# Reading an antibody interface, change by change

The surface this antibody covers is largely helical, with charged and polar side chains surrounding a methionine, a tyrosine and a leucine. It belongs to a DUF3040 domain-containing protein from Streptomyces albireticuli. Every structure and binding outcome here is computed, with none measured.

Target sequence: MPSETPDEAIRRLEAERHMYSETFKNTDAGDPVTRAQLQQEMNSRTNEIQEIRADMAAGGDCLQRIVFLALAAGAGATAWWAPWPSWARLLLAVAAVGLLWIGAS

Starting antibody Fv: VH: EVKLEESGGGLVQPGGSLKLSCAASGFTIDDYHMSWVRQTPDKRLELVAATFSDGDYTYYPDSVKGRFTISRDRAKNTLYLQMSSLKSEDTAMYYCTRANIKIPGFLEYWGQGTLVTVSA VL: DIVMTQSQKFMSTSVGDRVTVTCKASQNVGNFLAWYQQKPGQSPKGLIYSASTRDSGVPDRFIGSGSGTDFTLTISNVQSGDLAEYFCQQFRGLPFTFGAGTKLELK

In silico complex, binder last:
Amino acid sequence: MPSETPDEAIRRLEAERHMYSETFKNTDAGDPVTRAQLQQEMNSRTNEIQEIRADMAAGGDCLQRIVFLALAAGAGATAWWAPWPSWARLLLAVAAVGLLWIGAS
Amino acid sequence: EVKLEESGGGLVQPGGSLKLSCAASGFTIDDYHMSWVRQTPDKRLELVAATFSDGDYTYYPDSVKGRFTISRDRAKNTLYLQMSSLKSEDTAMYYCTRANIKIPGFLEYWGQGTLVTVSA
Amino acid sequence: DIVMTQSQKFMSTSVGDRVTVTCKASQNVGNFLAWYQQKPGQSPKGLIYSASTRDSGVPDRFIGSGSGTDFTLTISNVQSGDLAEYFCQQFRGLPFTFGAGTKLELK
């Protein structure tokens, strides 16, 4: 039976995180219990996405494991504009190749 | 007053296509998470499509993925469900739903439903 | 997918009684649980959200409780207008999933 691919799981988790983020924006600051609960649910999705990306990298080479962990640490802060060294561009290319490898089967 | 009115249901043969509409009044559909939920003849409820308030995210369960497409028309304040490659198990009452803005996934408002029957 | 189980398909009751509908999640859903009421010939109606918070206009005889995996909807002082089918739904994760429903009938 068809199962959720890693890319489909990440897309679903991103949709869930986005749903909670939109609800968080609309939750009054005077309701800190609800806001804390929403933040916990968003963090949970970020952690799951990082875990799936780490599992995808486990099928790759040892150098990619180190670069993937650096990307996972920065993934939840995409609004944080850090200078990207040349090796980071290589990592993006490797991630794309990995997705093509899964899609080619 | 929040109102959701579905239309476009009917009898269709297996493999056929159908486009459902949900006319919304009393609110702007772009401000809310919207979804389609179906109720099969045995009364089971199943999410078949969801779109979130910014419009960039859509979700489809495996049972309809690749066959159904949810979309919005902002000018008409209308939600659509394009269904293709219909199967007999898609026979159900299709409801348009609007989520509560503060409580994600609580489907606060439901339309009256539109019946889709897929039969040879 | 998170499976929502309502073990009782039917429950018989009388006006004035107290009835408890149960719902079990296959994994922890926290308090991200809603209850819906569907009267014959009508669409579902939101009843309770966040496991225990009544939606606007819902009488206080409808009491939701539980967290994690085990949830209940208790209807005290049952009235004839409460004779309906009740569905639980989790919304912690996608897809949102529903219990199979519990139909409340008159004895």
């Amino acid at each position: 039976m068809p199962s959720e691919t890693p890319d489909e799981a990440i897309r679903r988790l991103e949709a869930e995180r986005h749903m909670y983020s939109e609800t968080f924006k609309n939750t009054d600051a005077g309701d800190p219990v609800t806001r804390a609960q929403l933040q916990q649910e968003m963090n949970s999705r970020t952690n799951e996405i990082q875990e799936i990306r780490a599992d995808m990298a486990a099928g790759g080479d040892c150098l990619q494991r180190i670069v993937f962990l650096a990307l996972a640490a920065g993934a939840g802060a995409t609004a944080w504009w850090a200078p990207w060294p040349s090796w980071a561009r290589l990592l993006l290319a490797v991630a794309a190749v990995g997705l093509l490898w899964i899609g080619a089967s | 007053e929040v109102k959701l009115e579905e239309s476009g249901g009917g009898l269709v043969q297996p493999g056929g296509s159908l486009k459902l509409s949900c006319a919304a009044s009393g609110f702007t559909i772009d401000d809310y998470h919207m979804s389609w939920v179906r109720q099969t003849p045995d009364k089971r409820l199943e999410l078949v499509a969801a779109t979130f308030s910014d419009g960039d995210y859509t979700y489809y369960p495996d049972s309809v993925k690749g066959r159904f497409t949810i979309s919005r028309d902002r000018a008409k304040n209308t939600l659509y469900l394009q269904m293709s490659s219909l199967k007999s198990e898609d026979t159900a009452m299709y409801y348009c739903t609007r989520a509560n803005i503060k409580i994600p996934g609580f489907l606060e408002y439901w339309g009256q439903g539109t019946l889709v029957t897929v039969s040879a | 997918d998170i499976v929502m189980t309502q073990s009782q398909k039917f429950m018989s009751t009388s006006v004035g009684d107290r009835v408890t509908v149960t719902c079990k999640a296959s994994q922890n859903v926290g308090n991200f649980l809603a209850w819906y009421q569907q009267k014959p010939g009508q669409s579902p109606k939101g009843l309770i959200y966040s496991a225990s918070t009544r939606d606007s206009g819902v009488p206080d005889r409808f009491i939701g409780s539980g967290s994690g995996t085990d949830f209940t909807l208790t209807i005290s002082n049952v009235q004839s207008g409460d004779l309906a089918e009740y569905f639980c739904q989790q919304f912690r994760g996608l897809p949102f999933t529903f219990g199979a429903g519990t139909k409340l009938e008159l004895k």

Numbering is sequential along each chain. Antibody residues are marked VH or VL. Each trial is compared with the parent sequence, the best design up to that point.

## Trial 1

Problem: Would VH S53→T and VH K102→Y hurt how this binder sticks to the target?

Solution: No, there is likely no real effect. In CDR-H2, VH T53 trades serine's hydrogen bond to target E22 for bonds to target H18. In CDR-H3, the lysine only grazed target T23 and T27, whereas VH Y102 rests against target N26. VH I101 loses that same contact, so gains and losses may cancel. The parent sequence stays.

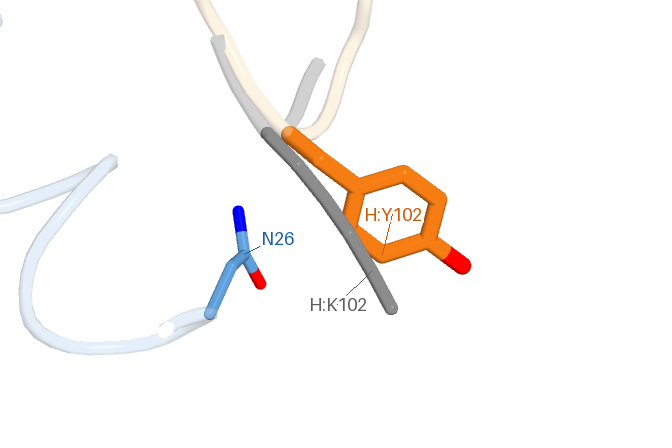
VH K102→Y near target N26, with the old binder overlaid on the new pose: old side chain gray, new one orange, target residues blue. The close-ups each come from a single predicted structure, whose polar contacts are dashed; only those that persist from model to model count as bonds in the text.

## Trial 2

Problem: How do VL R92→Y and VL L94→D look for binding?

Solution: Poor; predicted binding deteriorates, and both are dropped. In the parent's CDR-L3, VL R92 forms a salt bridge with target E41, while VL L94 lies against target A15 and E16. The variant has no reliable pose. An aspartate beside target E16 could be repelled, but this trial cannot separate the changes.

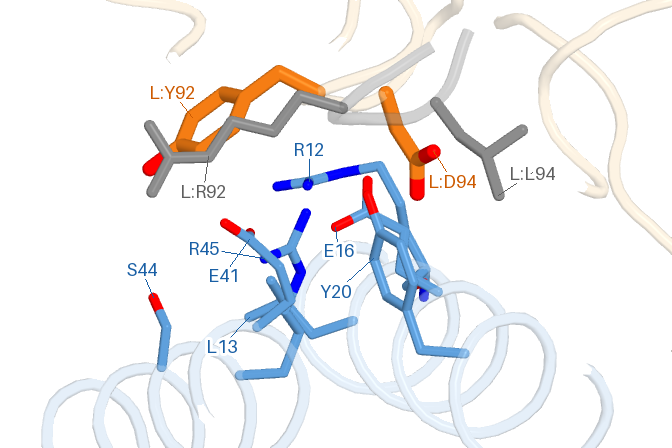
VL R92→Y and L94→D overlaid on the earlier pose, with target R12, E16, Y20, E41 and R45.

## Trial 3

Problem: May I ask whether VH S53→G and VH K102→H are bad news for binding?

Solution: No, the prediction is neither good nor bad. VH G53 gives up the hydrogen bond to target E22, and VH H102, much like the lysine, only skims target T23, N26 and T27. The serine's bond appears dispensable. Neither change is kept.

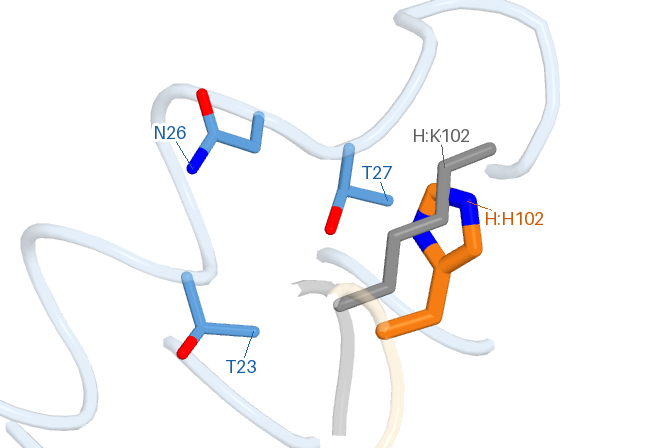
VH K102→H with target T23, N26 and T27.

## Trial 4

Problem: Would you expect VH P104→L and VL R92→Y to destabilise the complex?

Solution: No, its stability likely stays the same. In CDR-H3, VH L104 retains proline's contact with target M19 but exchanges target Y20, T23 and L38 for E22. VL Y92 replaces the salt bridge to target E41 with a hydrogen bond and packing, and its backbone still bonds to target Y20 and R45.

Tyrosine can therefore be accommodated in this pairing, which casts suspicion on the aspartate in trial 2. The parent sequence is retained.

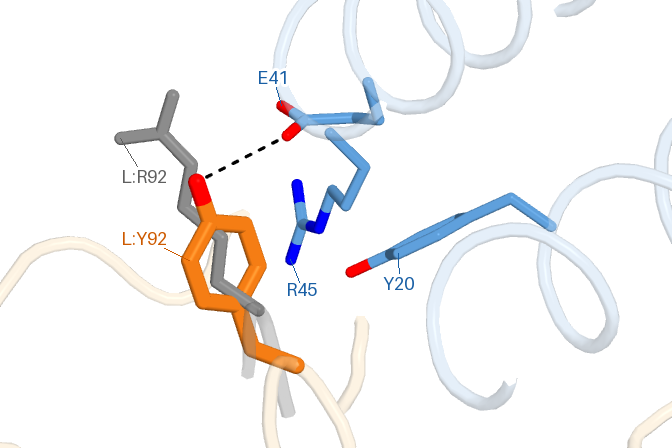
VL R92→Y with target Y20, E41 and R45.

## Trial 5

Problem: For binding, is VL F91→L an improvement or a regression over the parent sequence?

Solution: Neither; it is predicted to perform on par. This CDR-L3 position loses its backbone hydrogen bond to target Y20, while the backbones of VH I101 and K102 gain bonds to target N26 and T23, respectively. These may compensate. The change is not adopted.

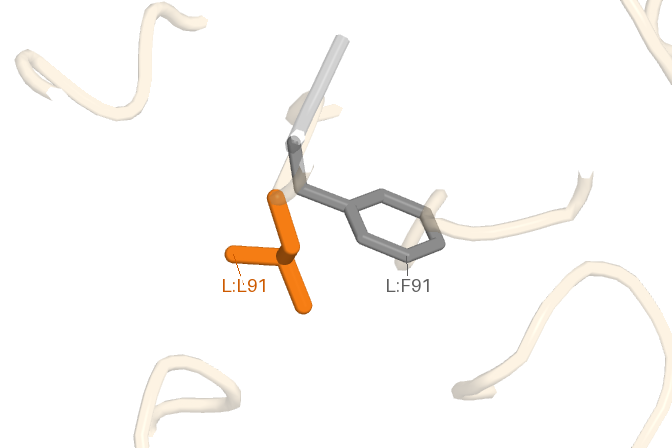
VL F91→L, with no target residue close enough to be drawn.

## Trial 6

Problem: Would VH K102→N and VL L94→V weaken the binder's hold?

Solution: Yes, they are predicted to hurt, and both are discarded. The lysine had little contact to lose, whereas the leucine met target A15 and E16 and made a backbone bond to E16. Shortening it may matter, but with two changes and no dependable pose, the cause remains open.

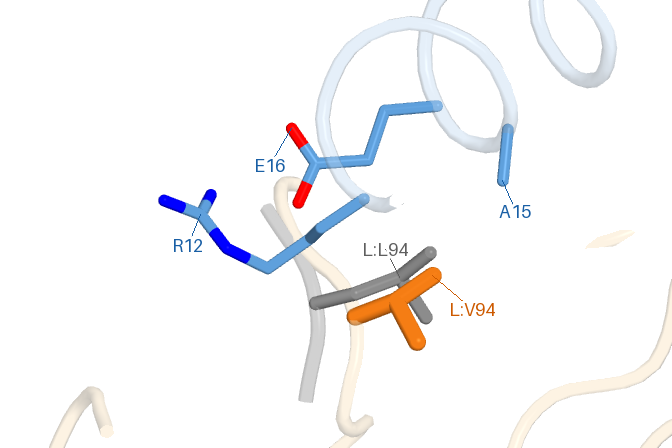
VL L94→V with target R12, A15 and E16.

## Trial 7

Problem: How do VL F32→W and VL R92→K look for binding?

Solution: Promising: modelled binding improves. In CDR-L1, the phenylalanine lay against target Q37 and E41. VL W32 keeps both, reaches target Y20 and adds a hydrogen bond to E41. Tryptophan offers a broader ring and an NH donor, which plausibly suit an aromatic neighbour beside a carboxylate.

VL K92 preserves arginine's salt bridge to target E41, its backbone bonds and its closeness to the like-charged target R45. The new contacts belong to tryptophan, though the gain belongs to the pair. Both enter the parent sequence.

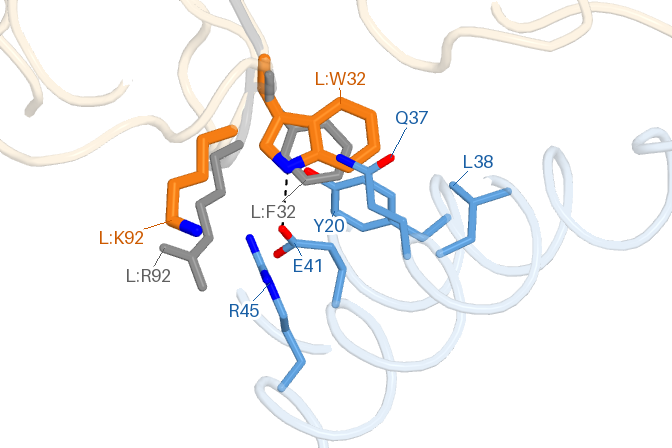
VL F32→W and R92→K with target Y20, Q37, L38, E41 and R45.

## Trial 8

Problem: Is VL L94→F bad news for binding?

Solution: No, it is expected to be neither good nor bad. VL F94 keeps leucine's packing with target A15 and E16 and the backbone bond to E16, and also touches target R12. There seems to be room for a larger hydrophobic group, but no reward. Leucine stays.

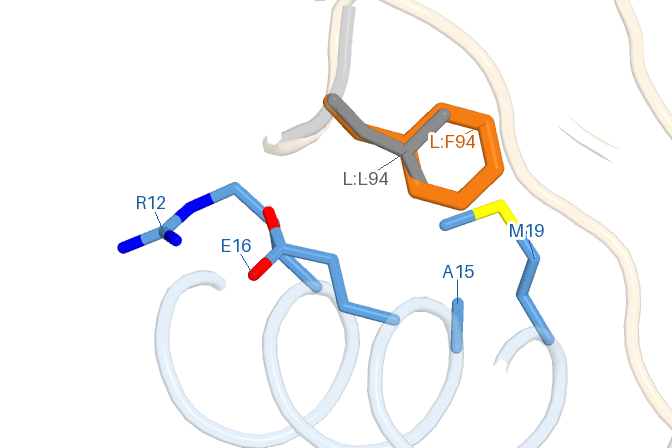
VL L94→F with target R12, A15, E16 and M19.

## Trial 9

Problem: Would you expect VL N31→K and VL G93→S to destabilise the complex?

Solution: No, the complex is likely stabilised. In this parent's CDR-L1, VL N31 only brushes target Q37. The longer lysine hydrogen-bonds to both target T34 and Q37. In CDR-L3, VL S93 remains as marginal to target E16 and R45 as glycine was.

Lysine's reach is an appealing explanation, but serine could influence the loop's shape, and contacts shift elsewhere too. Both changes are carried forward.

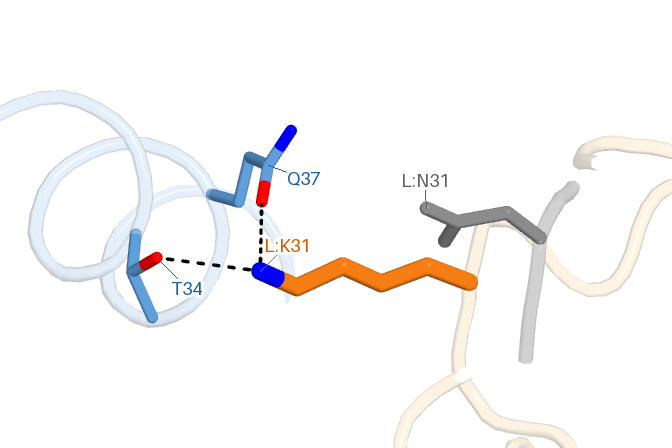
VL N31→K with target T34 and Q37.

## Trial 10

Problem: In terms of binding, is VH Y57→V an improvement or a regression?

Solution: A predicted regression. In this parent's CDR-H2, the tyrosine scarcely meets target E14, while valine packs against target A15 and H18. Further contacts appear elsewhere, so the contacts do not explain the decline. Tyrosine remains.

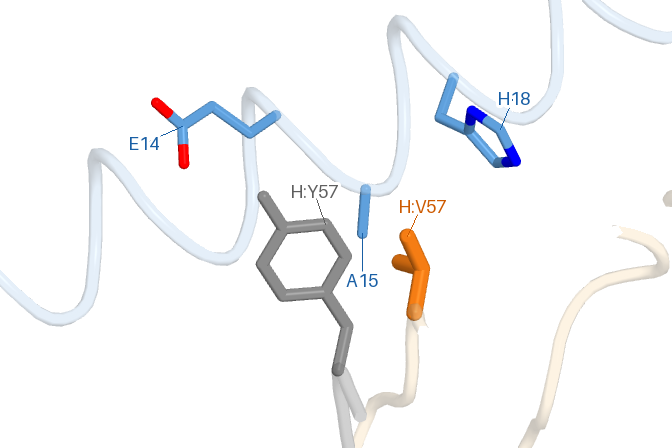
VH Y57→V with target E14, A15 and H18.

## Trial 11

Problem: Would VH S53→K hurt how this binder sticks?

Solution: No, it should actually help. In this parent, VH S53 has no consistent target contact, whereas lysine forms a salt bridge with target E22. Threonine and glycine brought no gain in their earlier pairings, which fits the inference that length and positive charge count here. This change joins the parent sequence.

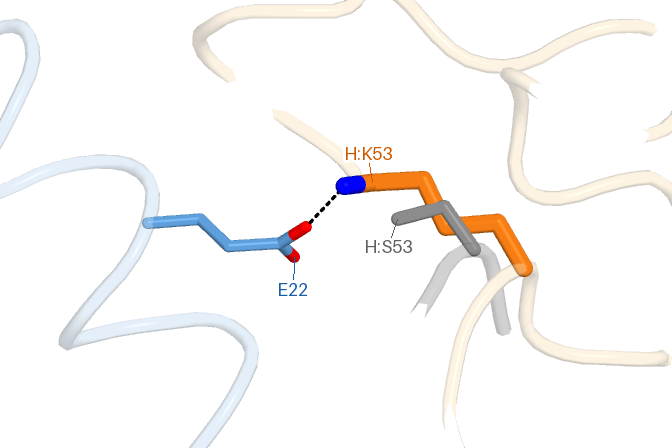
VH S53→K with target E22.

## Trial 12

Problem: How does VL L94→V, on its own, look for binding?

Solution: Poor; computed binding deteriorates. Valine keeps leucine's packing with target R12 and E16 and the backbone bond, although VH H33 loses its packing against target E22. The local contacts offer no clear cause. Since phenylalanine was tolerated and both valine variants and the aspartate variant declined, the site may need a longer hydrophobic side chain. Leucine is retained.

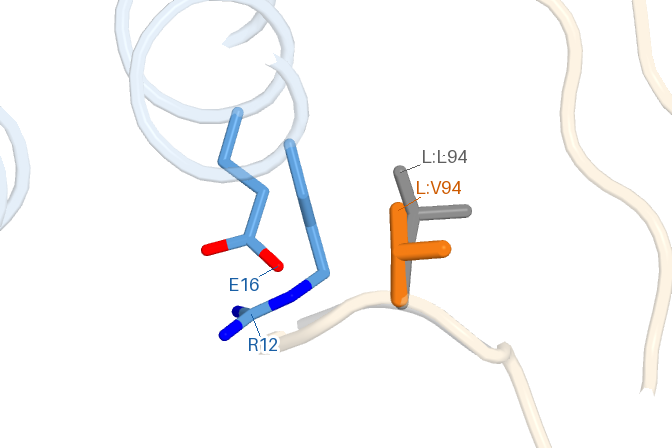
VL L94→V with target R12 and E16.

## Trial 13

Problem: May I ask whether VH G105→F is bad news for binding?

Solution: Yes, the prediction is bad news. Glycine hardly reached target M19, and phenylalanine packs against it. However, VH F52 loses its own contact with that methionine, and VH K102 and I103 lose their backbone bond and packing, respectively, with target T23. The ring may displace its neighbours or alter CDR-H3's shape. Glycine stays.

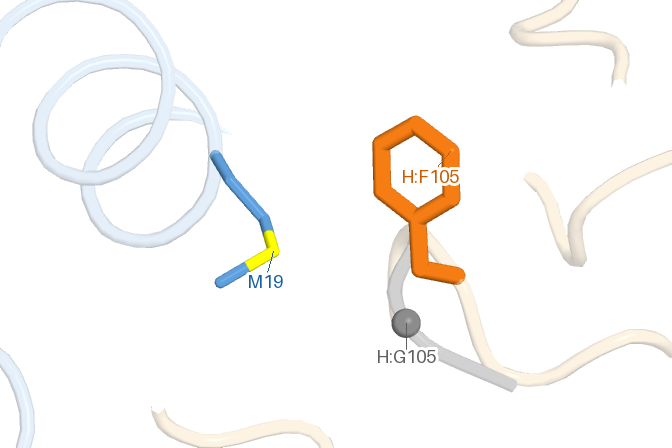
VH G105→F with target M19.

## Trial 14

Problem: Would you expect VH F52→Y and VL S93→W to destabilise the complex?

Solution: Yes, it is likely destabilised by a wide margin. In CDR-H2, VH Y52 keeps phenylalanine's contacts with target A15 and M19. VL W93 presses against target E16 and R45, which serine only skimmed. Meanwhile, VH H33 loses packing with target E22, and VH D62 its hydrogen bond to target S3.

A hydroxyl in a nonpolar patch or a bulky ring in CDR-L3 could be responsible, but neither change is isolated. Both are dropped.

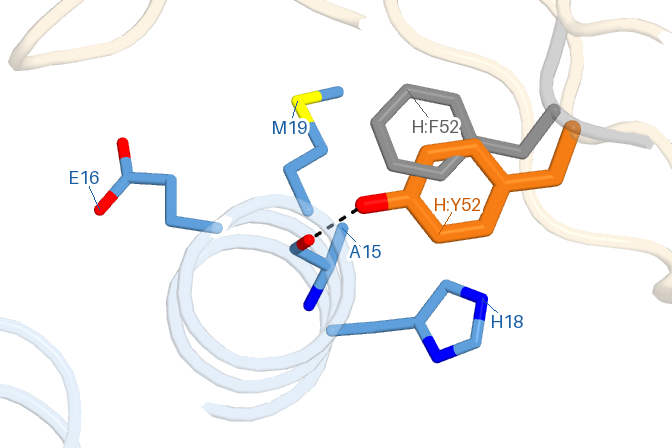
VH F52→Y with target A15, E16, H18 and M19.

## Trial 15

Problem: For binding, is VL W32→R an improvement or a regression over the parent sequence?

Solution: A regression, as modelled. Tryptophan lies against target Y20, Q37, L38 and E41 and hydrogen-bonds to E41. Arginine keeps only the Y20 contact, and neighbouring VL K31 loses its bond to target T34. A flexible charged chain apparently cannot replace the broad ring. The change is rejected.

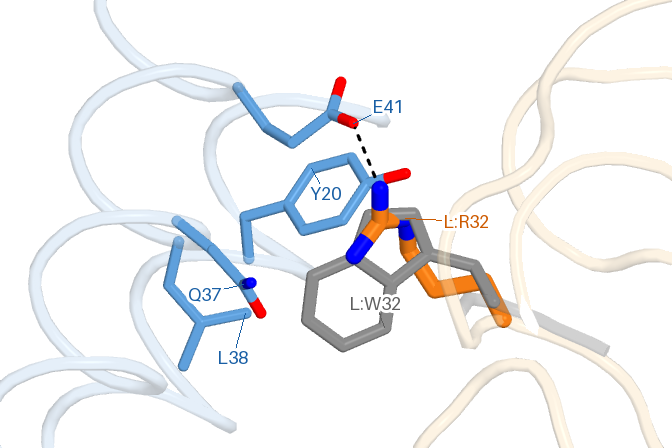
VL W32→R with target Y20, Q37, L38 and E41.

## Trial 16

Problem: Would VL W32→K weaken the binder's hold?

Solution: Yes, it is predicted to hurt badly. Lysine forms a salt bridge with target E41 but gives up all of tryptophan's packing. Farther away, VH Y57 shifts from target R11 and R12 to H18. Charge pairing helped at VH 53, where it displaced no steady contact; here it seems a poor exchange for the ring. Tryptophan stays.

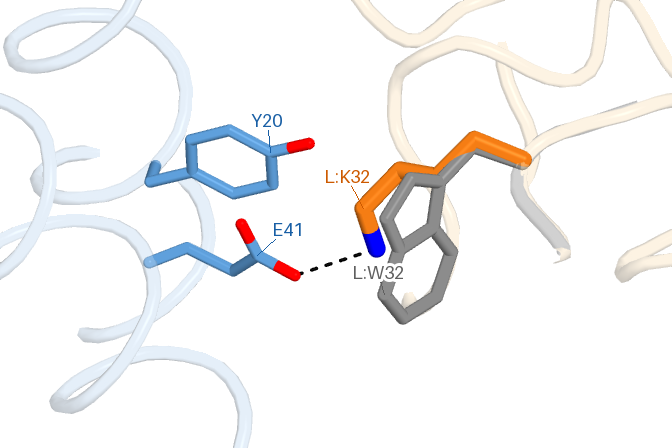
VL W32→K with target Y20 and E41, the old binder overlaid on the new pose.

## Trial 17

Problem: How do VL W32→F and VL S93→G look for binding?

Solution: Poor; predicted binding deteriorates. Phenylalanine retains packing with target Y20, L38 and E41, but loses target Q37 and the hydrogen bond to E41. VL K31 also loses its bond to target T34. VL G93, like serine, is barely in contact. This fits a preference for tryptophan, although glycine may contribute. Neither reversion is kept.

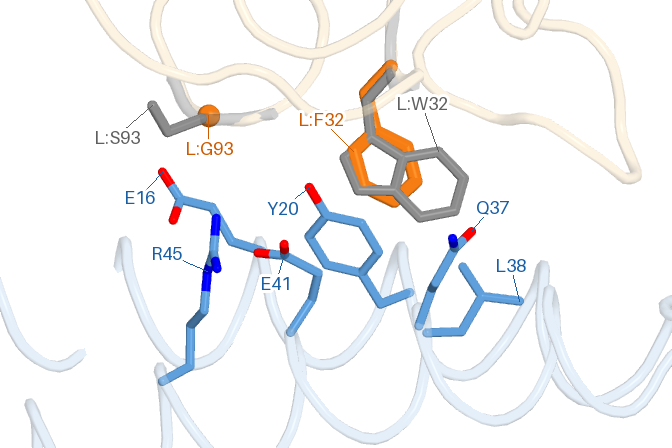
VL W32→F and S93→G with target E16, Y20, Q37, L38, E41 and R45.

## What this target wants

The best design comes from trial 11 and is predicted to bind far better than the start, with a confidently modelled interface. It carries VH S53→K and VL N31→K, F32→W, R92→K and G93→S.

Final sequence: VH: EVKLEESGGGLVQPGGSLKLSCAASGFTIDDYHMSWVRQTPDKRLELVAATFKDGDYTYYPDSVKGRFTISRDRAKNTLYLQMSSLKSEDTAMYYCTRANIKIPGFLEYWGQGTLVTVSA VL: DIVMTQSQKFMSTSVGDRVTVTCKASQNVGKWLAWYQQKPGQSPKGLIYSASTRDSGVPDRFIGSGSGTDFTLTISNVQSGDLAEYFCQQFKSLPFTFGAGTKLELK

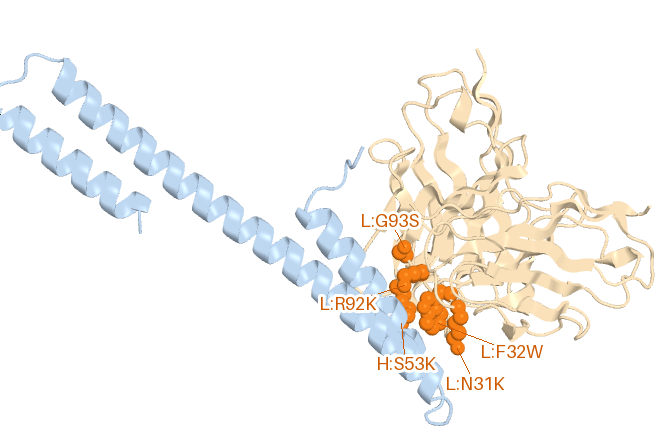
The final complex, target pale blue and binder pale orange, with side chains that differ from the start as orange spheres.

The predictions favor tryptophan at VL 32, covering target Y20, Q37, L38 and E41 and hydrogen-bonding to E41. They also favor lysine at VH 53, paired with target E22. Lysines at VL 31 and VL 92 reach target T34 and E41, respectively, though each arrived with another change, and VL 92 also accommodated tyrosine in one pairing.

The nonpolar contact with target M19 comes from VH F52, VH P104 and VL F96. Beside target R12 and E16, VL 94 does best with leucine or phenylalanine. VH Y57 is worth keeping, and in the final model it lies against target R11, R12 and A15.

The predictions argue against a positive charge in place of the ring at VL 32, valine at VL 94 or VH 57, phenylalanine at VH 105, and the combination of VH Y52 with VL W93. They tend to favor new polar contacts that leave the existing packing largely intact.